User: The target is the bacterial XisI protein.

Target sequence: MEKIDKYSQIIQAILTKYGNYKPKREENKNSLIFDTFNHHYQLIRVGWNNLNRVYHSVMRFDIKNCKIWIQQNMTDVDLAQEILEMGVSKEDIMLGLQPPYKRPYTGYGVA

Starting binder sequence: NVNPSYSMEDYAEDLEKRALAGDKEAFENMKKLLKILEKAGLPKGFSEESFERLKRMIEELDAQ

A model of the two together, with the target as the first chain:
């Protein structure tokens, strides 16, 4: 219980920091979506590049089975390293963007 | 691809500068950051001095 709350706060801090970044185009906006009940956390970008619709998840984390899952990362930021530096052990960091068979070779969580 | 790090300490400093300039959203984010750091602890590279400054600035801005 306290562990999951700590992980939720860490995730919210990381997403809030990156959501504070203004997009280059004024038509685009970063929005934070925090579901603290189901533990789904997103930073999305919404807007337009000229005639092209911009709508996608920039970063997504979930908490499941007491582990932090990195489910989306459309940036060059090493999100796993950021979570590590906030004091989370590698075994509790799940690389959701890697297929299961590759995870044992990453040094992060496997189940 | 490693970009130059954008640390929590950098973020706190940015918020402090913007809040002093009257940005109310930055002030609210300072308060949220403080609560997170109190619960999760200070990350690597976030000094005790920066933590105390964040607390002090929130108190001063809140009194206005």
């Amino acid at each position: 219980m306290e562990k999951i709350d700590k992980y939720s706060q860490i995730i919210q801090a990381i997403l809030t920091k990156y959501g504070n970044y203004k997009p280059k185009r004024e038509e685009n906006k970063n929005s934070l979506i925090f579901d603290t009940f189901n533990h789904h956390y997103q930073l999305i970008r919404v807007g337009w590049n000229n005639l092209n619709r911009v709508y996608h998840s920039v970063m997504r984390f979930d908490i499941k089975n007491c582990k932090i899952w990195i489910q989306q990362n459309m940036t060059d930021v090493d999100l796993a390293q950021e979570i590590l530096e906030m004091g989370v052990s590698k075994e509790d960091i799940m690389l959701g963007l890697q297929p299961p068979y590759k995870r044992p070779y990453t040094g992060y969580g496997v189940a | 691809n490693v970009n130059p790090s954008y640390s929590m300490e950098d973020y706190a400093e940015d918020l402090e500068k913007r809040a002093l300039a009257g940005d109310k959203e930055a002030f609210e984010n300072m308060k949220k950051l403080l609560k997170i750091l109190e619960k999760a602890g200070l990350p690597k590279g976030f000094s005790e001095e920066s933590f105390e400054r964040l607390k002090r600035m929130i108190e001063e801005l809140d009194a206005q």

All structures and outcomes here are computed, and none comes from a binding measurement.

With the starting binder as the template, what do the substitutions Y11->F and K39->L do?

Model: They are predicted to be deleterious. Y11->F removes a hydroxyl from helix 1, and K39->L removes a charge from helix 2. Neither binder is placed reliably on the target, so contacts cannot explain the difference.

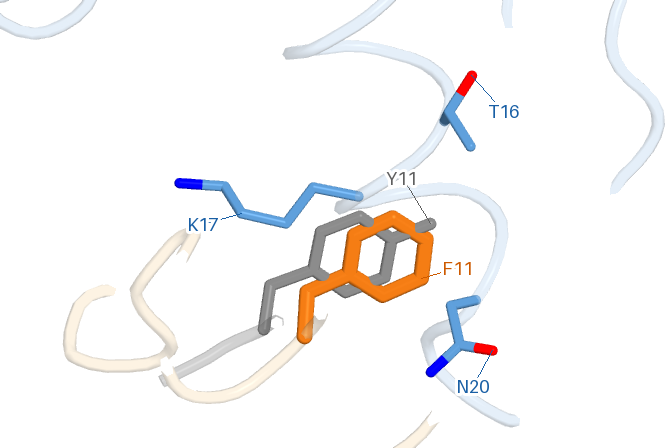
Binder Y11->F is shown with target T16, K17 and N20, with the old side chain gray, the new one orange and target residues blue. Each close-up shows one of several predicted models, with close polar atoms joined by dashes; the text follows the consensus of the predictions, so the two can differ.

User: What about Y11->P, L20->A and I36->V?

Model: This design is predicted to be damaging. Proline may disturb helix 1, and the other substitutions trim hydrophobic side chains, but there is still no dependable binding geometry to interpret.

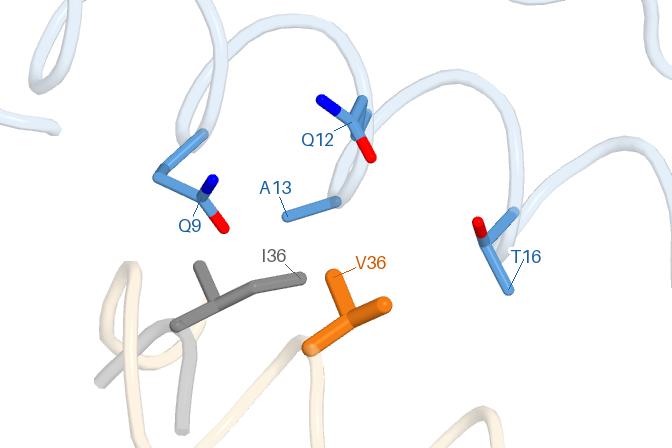
Binder I36->V is shown with target Q9, Q12, A13 and T16.

User: And Y11->E with P43->Y?

Model: The pair is predicted to be deleterious. Helix 1 trades a ring for an acid, and a loop trades proline for a ring. Placement remains uncertain, leaving the cause open and the template unchanged.

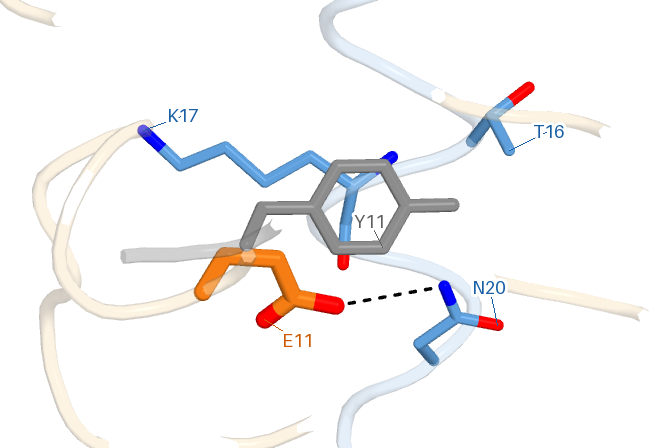
Binder Y11->E is shown with target T16, K17 and N20.

User: How do N1->D, V2->I and I36->V fare?

Model: Together they are predicted to be beneficial, and this design becomes the template. A well-defined complex now appears. In the binder's N-terminal loop, D1 forms a salt bridge with target R45 and a backbone hydrogen bond to target Y21, while I2 rests against target Y18 and Y21. In helix 2, V36 meets target Q9, I10 and A13. Complementary charge and hydrophobic fit plausibly both help, though no single substitution can take the credit.

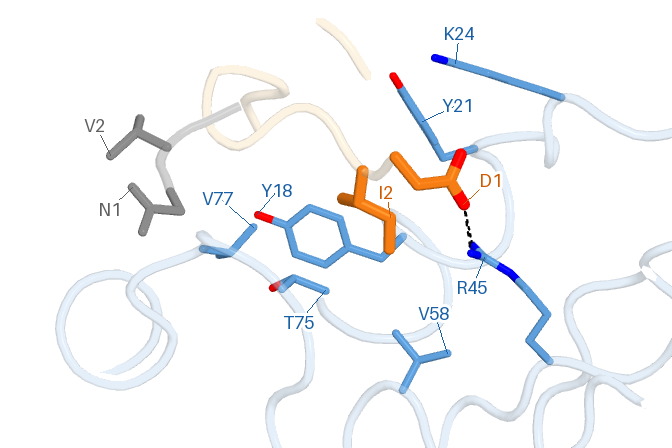
Binder V2->I and N1->D are shown with target Y18, Y21, K24, R45, V58, T75 and V77, with the earlier binder superimposed on this design's pose.

User: What happens with Y11->E, V36->I and K39->L?

Model: They are predicted to be strongly damaging, and the complex is no longer well defined. In the template, binder Y11 lies against target T16, K17 and N20, V36 touches the same target helix, and K39 pairs with target D5 while contacting K6. Losing the ring's broad surface or enlarging residue 36 could be responsible, but the effects are entangled.

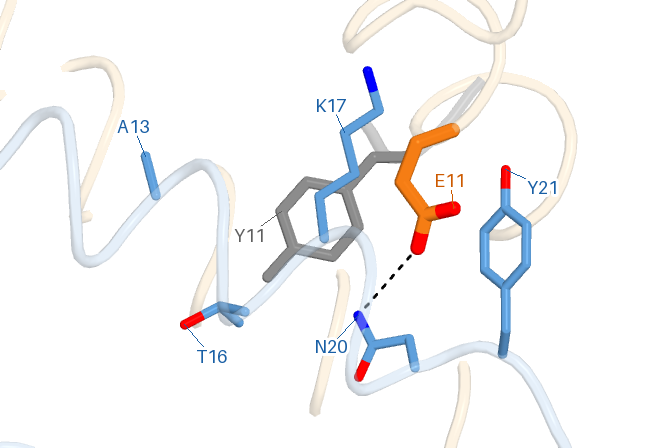
Binder Y11->E is shown with target A13, T16, K17, N20 and Y21.

User: And D1->A with Y11->P?

Model: The result is predicted to be highly deleterious, with no reliable docking. Alanine cannot keep the binder's salt bridge to target R45. Proline removes the ring from target T16, K17 and N20, and lacks the amide hydrogen that helices normally use. Either change might suffice.

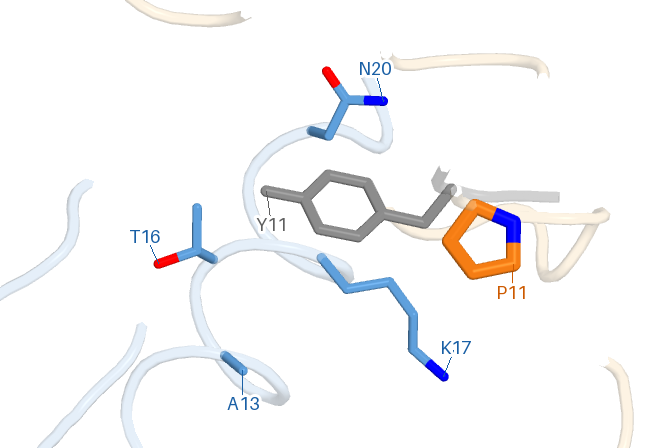
Binder Y11->P is shown with target A13, T16, K17 and N20, with the variant superimposed on the earlier design's pose.

User: What does A40->V do?

Model: It is predicted to be strongly advantageous and joins the template. In binder helix 2, alanine touches target I10, whereas valine reaches both I10 and K6. Its extra methyl groups probably fill space beside the isoleucine and the lysine's aliphatic stem. Binder V36 loses contact with target Q9, yet the gain is large and belongs to this substitution alone.

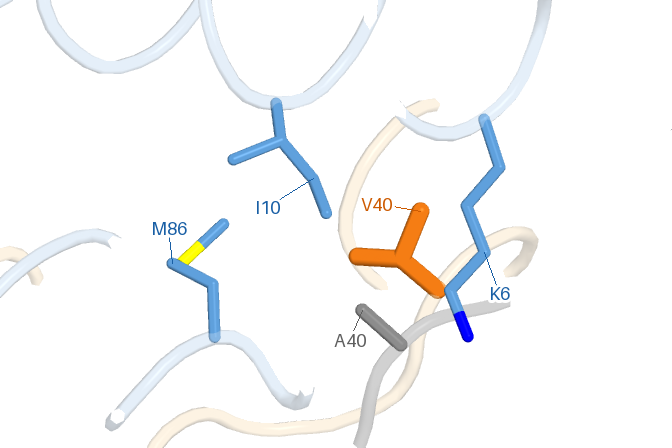
Binder A40->V is shown with target K6, I10 and M86.

User: How about D1->H, N29->Q and V36->M?

Model: That combination is predicted to be very damaging. Binder H1 makes no persistent contact where aspartate pairs with target R45. In helix 2, Q29 only grazes target T16, while asparagine grazes T16 and N20. M36 reaches beyond target A13 to Q9 and M86, but binder P4 loses target V77 and binder K39 loses its salt bridge to D5. A wider reach at one position does not guarantee a better interface.

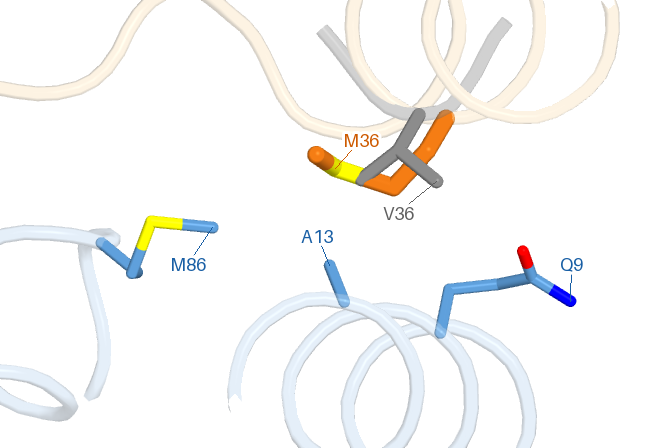
Binder V36->M is shown with target Q9, A13 and M86.

User: What about I2->M and Y11->S?

Model: These are predicted to be severely deleterious, and the binder's position becomes uncertain. Flexible methionine may fit target Y18 and Y21 less well than branched isoleucine, and serine is probably too small to cover target K17 and N20 as tyrosine does.

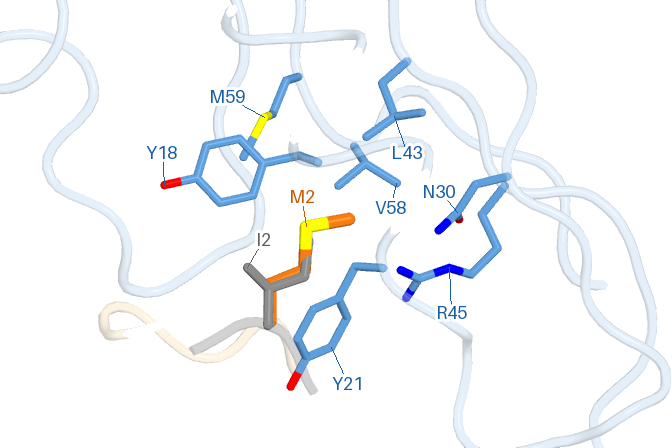
Binder I2->M is shown with target Y18, Y21, N30, L43, R45, V58 and M59.

User: And L15->F, V36->R and P43->A?

Model: The set is predicted to be highly damaging, leaving no trustworthy complex. In the template, binder L15 in helix 1 brushes target N20, V36 sits against A13, and the loop residue P43 contacts M86. A long, charged arginine seems ill suited to the nonpolar spot at A13, though the other changes may contribute.

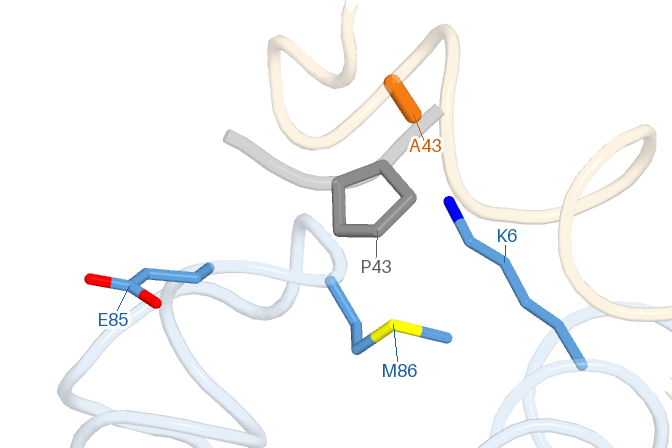
Binder P43->A is shown with target K6, E85 and M86, with the variant superimposed on the earlier design's pose.

User: What comes of K39->L, V40->H and K44->E?

Model: They are predicted to be strongly deleterious, and the binder shifts on the target. Binder L39 gives up the salt bridge to target D5 and only skims Q9. H40 keeps target K6 and hydrogen bonds to Q9, but loses I10. The binder's loop residue K44 lies against target E85, joined by a hydrogen bond between backbones, whereas E44 puts a like charge near it. Repulsion and lost hydrophobic contact are both plausible causes.

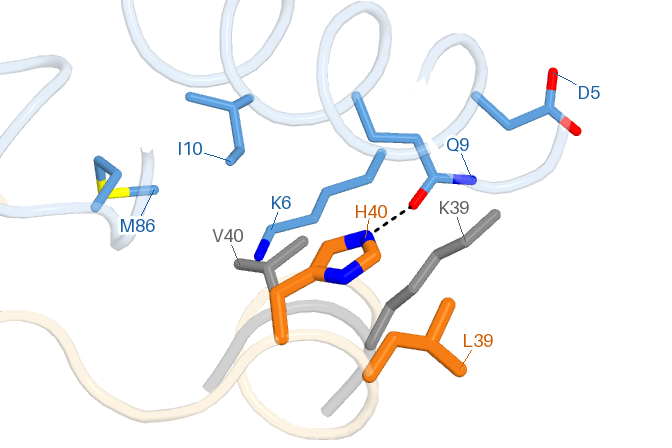
Binder V40->H and K39->L are shown with target D5, K6, Q9, I10 and M86.

User: How do D1->E, S7->D and P43->A turn out?

Model: This design is predicted to be very damaging, with no dependable placement. Glutamate keeps the charge that pairs binder D1 with target R45, but lengthens the side chain. The binder's loop residue S7 only brushes target K17, and P43->A removes the ring touching target M86. The contacts do not single out a cause.

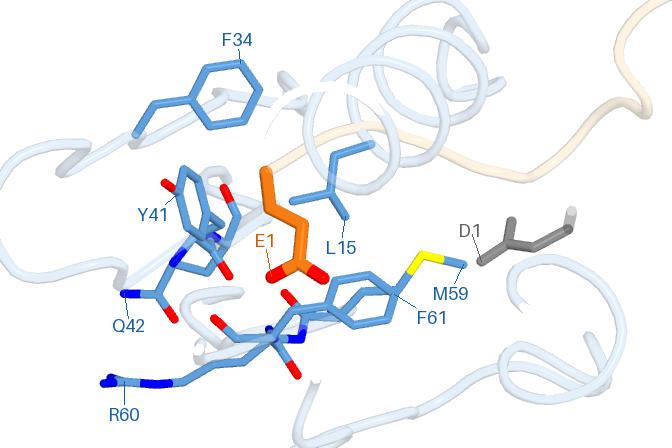
Binder D1->E is shown with target L15, F34, Y41, Q42, M59, R60 and F61, with the variant superimposed on the earlier design's pose.

User: What about R18->Q, E25->Q and K39->L?

Model: They are predicted to be advantageous, and all enter the template. Binder L39 exchanges the salt bridge to target D5 for packing against K6 and Q9. In helix 1, R18's hydrogen bond to target N20 gives way to a faint touch from Q18, while position 25 in helix 2 has no lasting contact either way. Binder P43 also loses target M86, and K44 loses its backbone bond to E85.

Leucine's packing may offset these losses. However, K39->L also appears in three unfavorable designs and is never tested alone, so its own effect is uncertain.

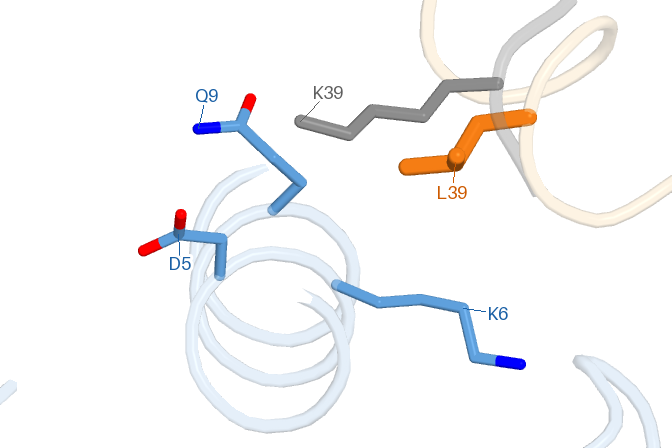
Binder K39->L is shown with target D5, K6 and Q9.

User: And Y11->F with K35->A?

Model: The pair is predicted to be beneficial and is carried into the template. Binder F11 covers target T16, K17 and N20 just as tyrosine does, suggesting that the hydroxyl is dispensable. Position 35 in helix 2 makes no sustained contact before or after. Alanine may favor the helix, but the contacts do not explain the gain.

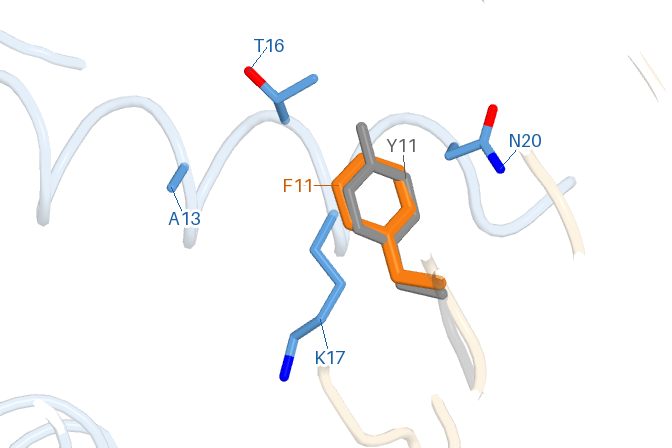
Binder Y11->F is shown with target A13, T16, K17 and N20.

User: What do K17->R, E49->K and D62->A do in the binder?

Model: They are predicted to be neutral, so the template stays. Position 17 in helix 1 and positions 49 and 62 in helix 3 form no stable target contacts with either side chain, which probably explains the tolerance.

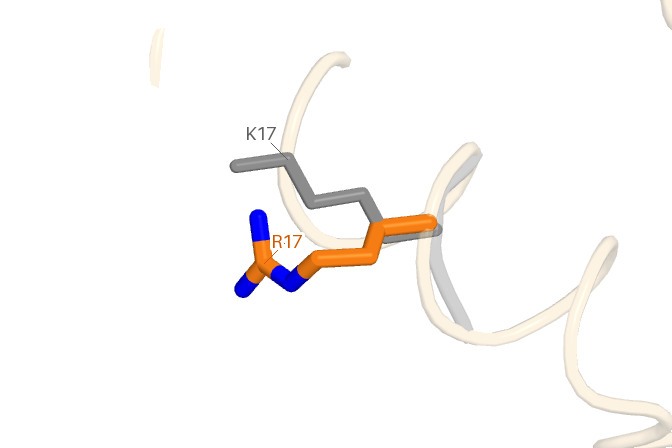
Binder K17->R is shown, with no target residue near enough to draw.

User: How about N3->K, L15->R and V36->T?

Model: These are predicted to be severely damaging, and the docking becomes unreliable. In the template, binder N3 lies against target Y21 and makes a backbone hydrogen bond to it, L15 skims N20, and V36 contacts Q9 and A13. Threonine keeps valine's shape but adds a hydroxyl beside a nonpolar residue. The new positive charges could also clash with nearby target K17.

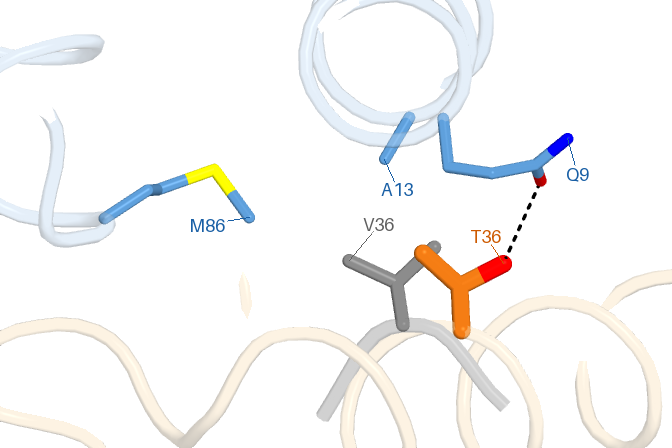
Binder V36->T is shown with target Q9, A13 and M86.

User: Which design is best overall, and what does this target want?

Model: The best is the template carrying N1->D, V2->I, Y11->F, R18->Q, E25->Q, K35->A, I36->V, K39->L and A40->V. It is predicted to be strongly advantageous relative to the start, with a confidently modelled interface.

Final binder sequence: DINPSYSMEDFAEDLEKQALAGDKQAFENMKKLLAVLELVGLPKGFSEESFERLKRMIEELDAQ

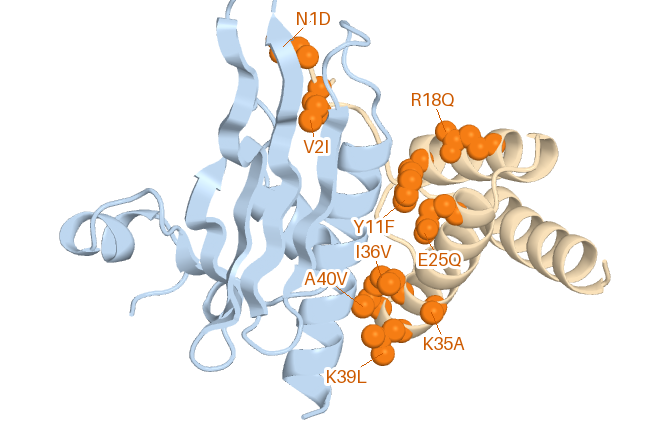
The whole final complex is shown with the target pale blue, the binder pale orange and side chains that differ from the start as orange spheres.

The predictions favor a binder whose N-terminal loop gathers around target Y21. Binder D1, N3 and Y6 make backbone hydrogen bonds, the first two to Y21 and the last to target K17. I2 contacts target Y18, Y21 and T75, P4 meets D76 and V77, and Y6 lies against K17, Y18 and Y21. Aspartate at position 1 and isoleucine at 2 are favored, although the salt bridge to target R45 is absent from the final model.

In helix 1, binder M8 offers a hydrophobic chain to target A13, I14, K17 and M86, though it is never varied. Position 11 appears to need an aromatic ring over target T16, K17 and N20. In helix 2, aliphatic side chains are favored: V36 against target Q9 and A13, L39 against K6, and V40 against K6 and I10, the best-supported single substitution.

The predictions disfavor designs with a nonaromatic residue at binder position 11, larger or polar residues at 36, histidine at 40, or an acid facing target E85. Each warning comes from combined substitutions, so it remains an inference.